Nanobody design against a DUF427 domain-containing protein

A phenylalanine sits in a loop just after a cysteine and a proline, within the site studied here. The target was a DUF427 domain-containing protein from Microbulbifer, and the binder was a nanobody. All structures and binding outcomes below came from computation, with nothing measured.

Target sequence: MKGLNPKYNIKTIGGLNSMAHPAPGFKENPDHKVEISPLNGNLEIRAKGIKVATTAKALSVKESGLPEVFYIPLCDVNQQVLLESKTTSYCPFKGRANYWSIQANGKNITDAAWEYKDPYEECITLKEHVAFYSSKVDMTRG

Starting nanobody: EVQLVESGGGVVQPGGSLRLSCVASRITYRLLYMAWYRQTPGNQRDWLATILIKGKAFYADSVKGRFTVSRDNAKNTVYLQMNSLRPEDTALYYCRDDQYDYWGQGTLVTVSS

Residues are numbered sequentially along each chain, without an antibody numbering scheme. Every substitution was made in the binder, on the running best.

1. Leu32Met altered a CDR1 residue that lay against target loop residues Gly65 and Leu66. In silico, it raised affinity greatly, and the variant became the running best. Methionine kept the same partners, while binder Tyr37 lost contact with target Ser89. A flexible, unbranched side chain may have fitted the loop more easily, but the contacts did not explain so large a gain.

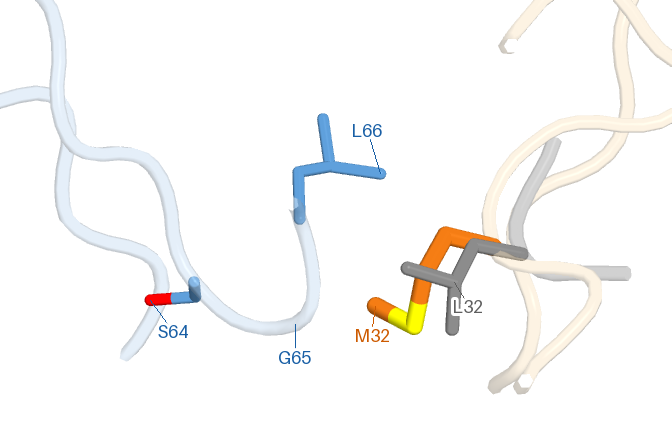
Leu32Met beside target Ser64, Gly65 and Leu66, with the old side chain gray, the new one orange and target residues blue. The close-ups each come from a single predicted structure, whose polar contacts are dashed; a bond that most other predictions lack is treated as absent in the text.

2. Asp98Ser changed a CDR3 residue that only grazed target Ser89, Tyr90 and Tyr133. The change increased predicted affinity and was carried forward. The backbone of Ser98 hydrogen-bonded to target Tyr133, and binder Tyr37 to the backbone of target Thr88, although some contacts went, including binder Arg96's bond to Tyr133. A small, neutral residue probably let CDR3 settle more favorably.

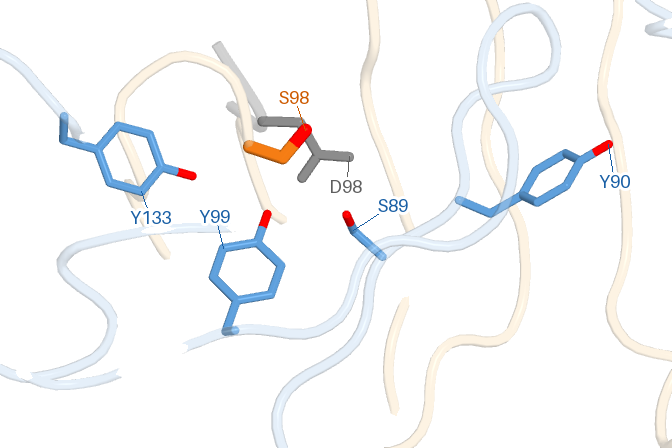
Asp98Ser with target Ser89, Tyr90, Tyr99 and Tyr133.

3. Lys54Tyr/Tyr100Arg replaced a CDR2 lysine that brushed target Asn29 and a CDR3 tyrosine that brushed target Pro67 and Tyr133. Computed affinity improved over the running best, and both substitutions were kept. Tyr54 packed against target Asn29 and His32 and hydrogen-bonded to the histidine, which binder Met32 now also touched. Arg100 made little contact. The contacts pointed to Tyr54, though this pair could not separate the two effects.

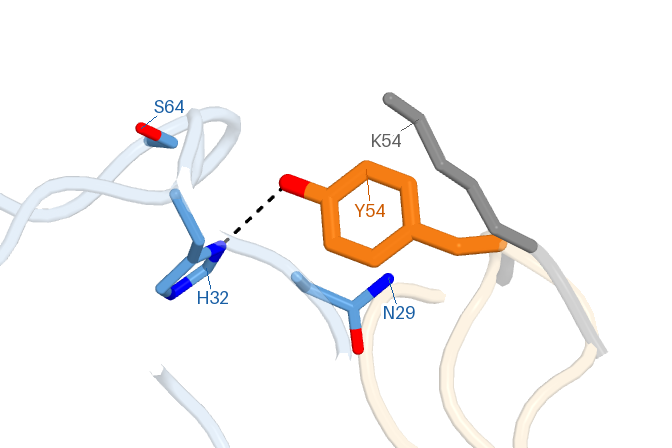
Lys54Tyr with target Asn29, His32 and Ser64.

4. Tyr54Asp/Asp101Phe replaced that tyrosine and a CDR3 aspartate, which rested on target Tyr133 and formed a salt bridge with Lys136, near the like-charged Asp111. Benchmarked against the running best, the variant ranked far lower for predicted binding. No reliable pose emerged. Losing the ring at 54, the charge pair at 101, or both could have been responsible.

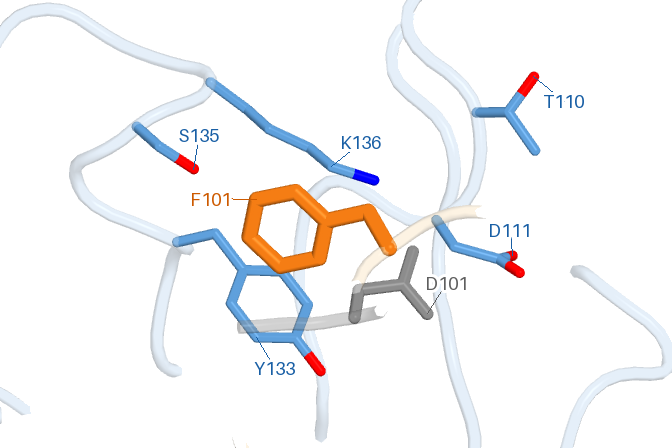
Asp101Phe, laid onto the earlier design's pose, with target Asp111, Tyr133 and Lys136.

5. Leu52Trp/Phe58Tyr changed two CDR2 residues: Leu52 lay on target Pro92 and Phe93, and Phe58 on Pro24, Tyr90 and Pro92. In silico, the pair lowered affinity and was dropped. Tyr58 kept its packing and added a hydrogen bond to target Glu28, while Trp52 exchanged Pro92 for His32. Binder Met32, Tyr33 and Tyr54 each lost a contact, suggesting that the bulky indole crowded its neighbors.

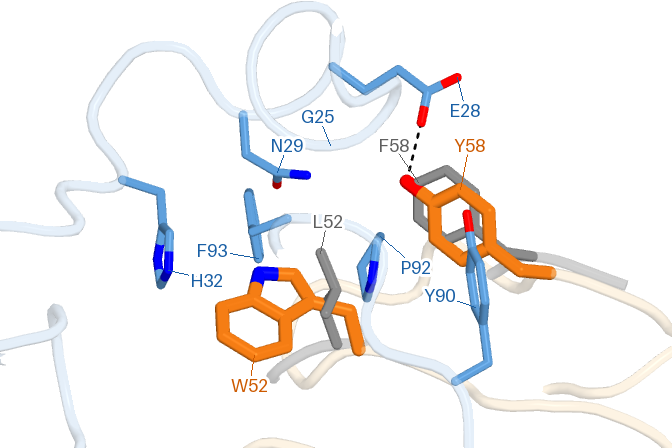
Leu52Trp/Phe58Tyr with target Glu28, His32, Tyr90, Pro92 and Phe93.

6. Tyr33Thr/Arg100Ser shortened two side chains. Tyr33, in CDR1, had hydrogen-bonded to target Glu63 and packed against it, Cys91, Pro92 and Phe93, whereas Arg100 only skimmed Tyr133. The change sharply decreased predicted affinity and was discarded. The variant could not be placed with confidence. Threonine was probably too short to do the tyrosine's work, although the pair alone did not establish this.

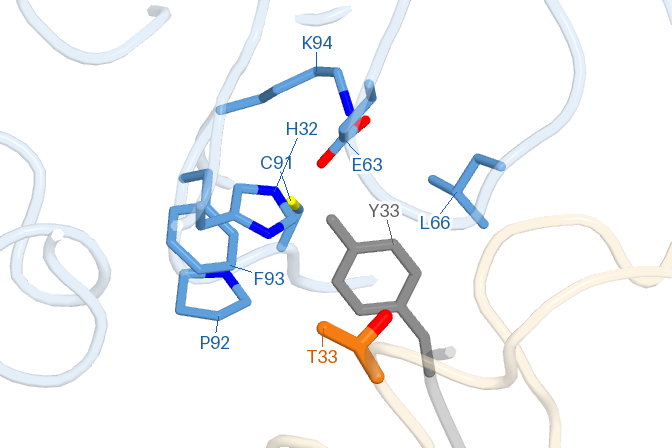
Tyr33Thr with target Glu63, Cys91, Pro92 and Phe93.

7. Tyr54His put a smaller ring in place of the one touching target Asn29 and His32. Modelled affinity declined relative to the running best, so tyrosine stayed. His54 held no steady contact, and binder Met32 lost touch with target His32. Histidine can form hydrogen bonds, but apparently lacked the reach needed here.

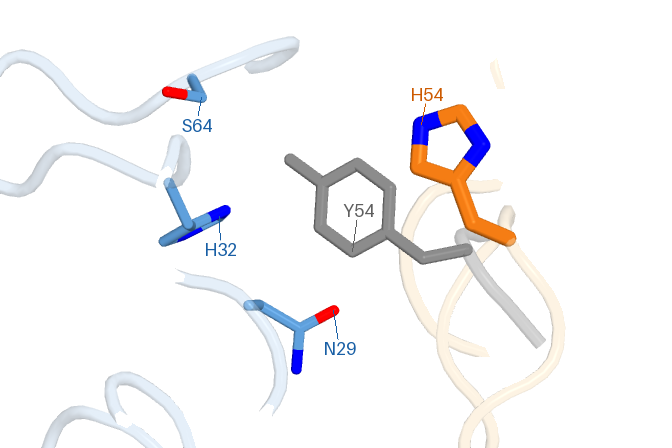
Tyr54His with target Asn29, His32 and Ser64.

8. Arg96Gly removed a CDR3 side chain that packed on and hydrogen-bonded to Tyr99, in a target strand. Against the running best, the variant ranked much lower for predicted binding. Gly96 made no lasting contact, and binder Tyr37 and Thr50 lost their hydrogen bonds to the backbone of target Thr88 and Tyr90. New contacts elsewhere did not compensate. The arginine seemed to help seat the nanobody along that backbone.

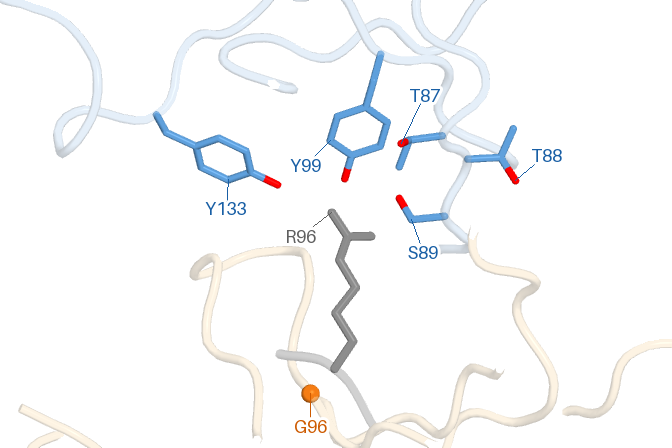
Arg96Gly with target Thr88, Ser89, Tyr99 and Tyr133.

9. Met32Phe/Arg100Trp replaced the methionine lying on target His32, Gly65 and Leu66, and the arginine at the edge of Tyr133. In silico, the pair left affinity about the same and was not adopted. Phe32 kept target His32 and Leu66 but lost Gly65, and Trp100 rested on target Ser135. Either both positions tolerated large rings, or a gain and a loss cancelled.

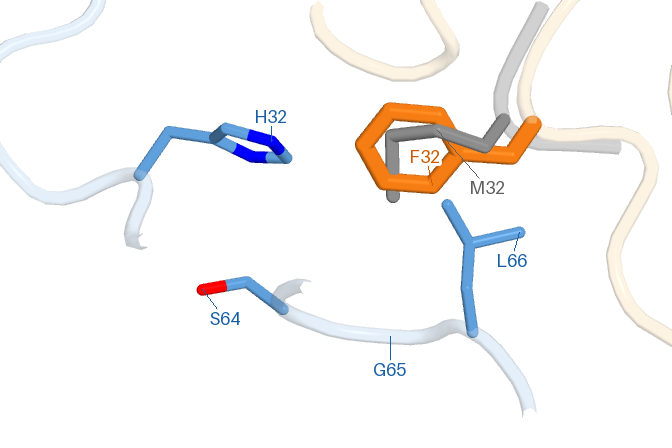
Met32Phe with target His32, Gly65 and Leu66.

10. Tyr33Glu/Tyr54Lys put charges in place of the tyrosines that hydrogen-bonded to target Glu63 and His32, respectively. The change greatly decreased computed affinity and was set aside. The binder shifted, leaving Glu33 on target Leu66 and Lys54 without a steady partner. Glutamate may have been repelled by target Glu63, but reverting position 54 to lysine probably contributed too.

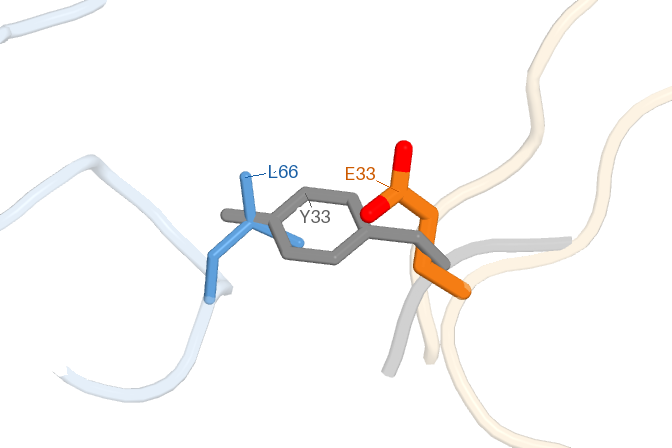
Tyr33Glu with target Leu66, the old binder laid onto the new pose.

11. Tyr54Thr/Arg96Tyr changed the binder's contact with target Asn29 and His32 together with its contact with Tyr99. Predicted affinity fell far below that of the running best. No dependable pose was found, so the contacts offered no explanation. Both positions had already proved sensitive to single substitutions.

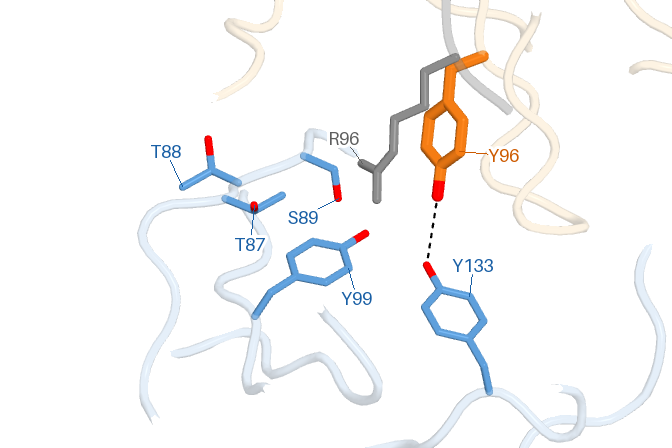
Arg96Tyr with target Thr88, Ser89, Tyr99 and Tyr133.

12. Arg96Lys kept the positive charge of the residue bonded to target Tyr99. Benchmarked against the running best, the variant ranked far lower for expected binding. Lys96 hydrogen-bonded to target Tyr133 instead, while binder Ser98 lost its bond to that residue and binder Tyr37 its bond to target Thr88. Charge alone was evidently insufficient; arginine's longer reach and flat guanidinium group probably suited Tyr99.

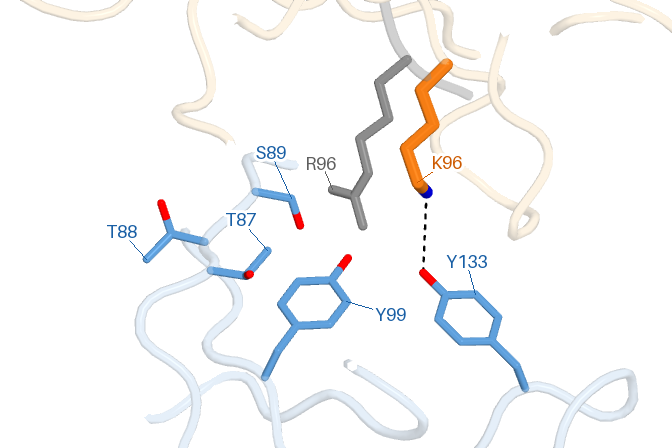
Arg96Lys with target Thr88, Tyr99 and Tyr133.

13. Arg100Ser, now alone, shortened the side chain that grazed target Tyr133. In silico, it made no appreciable difference to affinity, and arginine was retained. Serine grazed the same residue. Position 100 therefore appeared peripheral, which pointed to Tyr33Thr as the cause of the loss in variant 6.

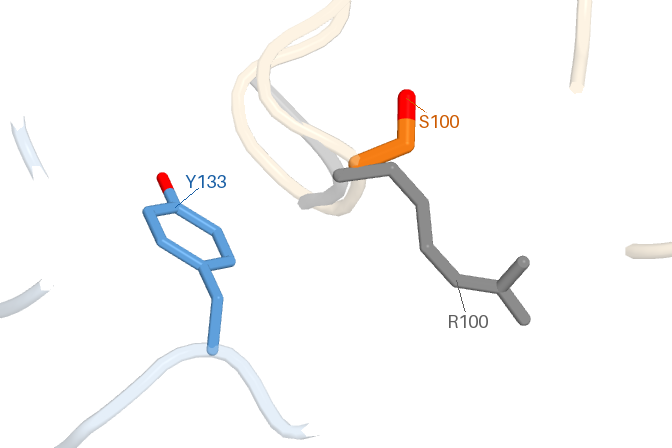
Arg100Ser with target Tyr133.

14. Arg30Leu/Tyr54Phe replaced a CDR1 arginine lying on target Gly65 and removed the hydroxyl from the tyrosine bonded to target His32. The change decreased predicted affinity steeply and was dropped. Leu30 still touched Gly65, but Phe54 lost His32 and only brushed target Asn29. The hydroxyl may have held the ring in place, though a cost from Arg30Leu could not be excluded.

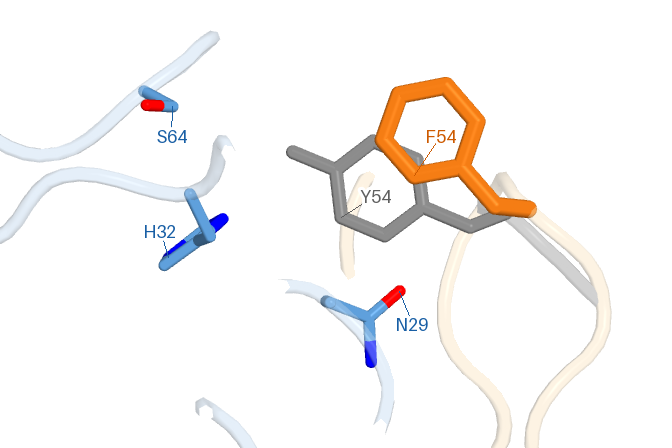
Tyr54Phe with target Asn29, His32 and Ser64.

15. Leu52Trp, by itself, enlarged the residue resting on target Pro92 and Phe93. Computed affinity declined greatly relative to the running best. Trp52 touched target Asn29, His32 and Phe93, while binder Tyr54 and Met32 both lost the histidine, as though displaced by the indole. The loss exceeded that of variant 5, hinting that Phe58Tyr had softened it, although Phe58Tyr was never tried alone.

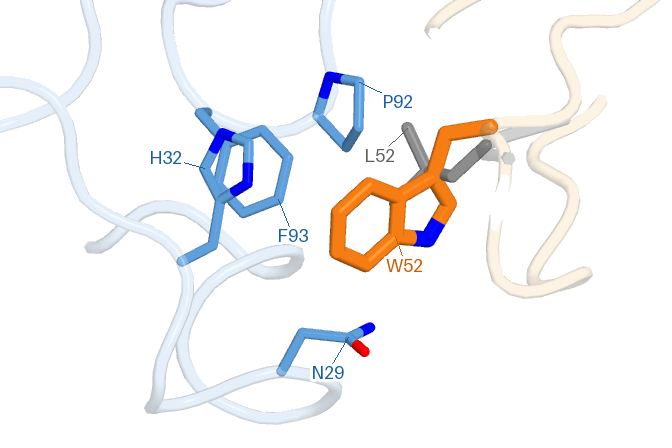
Leu52Trp with target Asn29, His32, Pro92 and Phe93.

The overall best was variant 3, carrying Leu32Met/Lys54Tyr/Asp98Ser/Tyr100Arg. Its predicted binding was far better than that of the starting nanobody, and its interface was modelled with confidence.

Final nanobody: EVQLVESGGGVVQPGGSLRLSCVASRITYRLMYMAWYRQTPGNQRDWLATILIYGKAFYADSVKGRFTVSRDNAKNTVYLQMNSLRPEDTALYYCRDSQRDYWGQGTLVTVSS

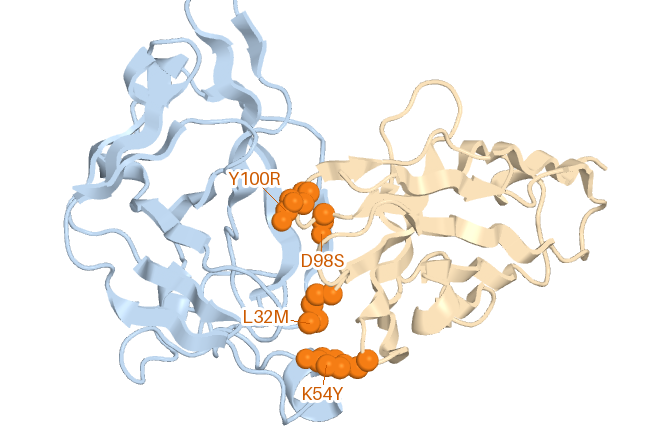
The whole final complex, with the target pale blue, the binder pale orange and the side chains that differ from the start as orange spheres.

The predictions favored an interface carried by binder positions 33, 54 and 96: a tyrosine reaching target Glu63 and the Cys91 to Phe93 stretch, a second tyrosine bonded to target His32, and an arginine against target Tyr99. Around these, they favored methionine over leucine at 32, beside target Gly65 and Leu66, leucine over tryptophan at 52, on target Pro92 and Phe93, and serine over aspartate at 98. Binder Phe58 and Asp101 supplied further packing and a salt bridge, but neither was changed alone. Position 100 appeared permissive.

The predictions argued against crowding position 52, putting short or acidic residues at 33, and replacing Tyr54 or Arg96, even with a close chemical relative.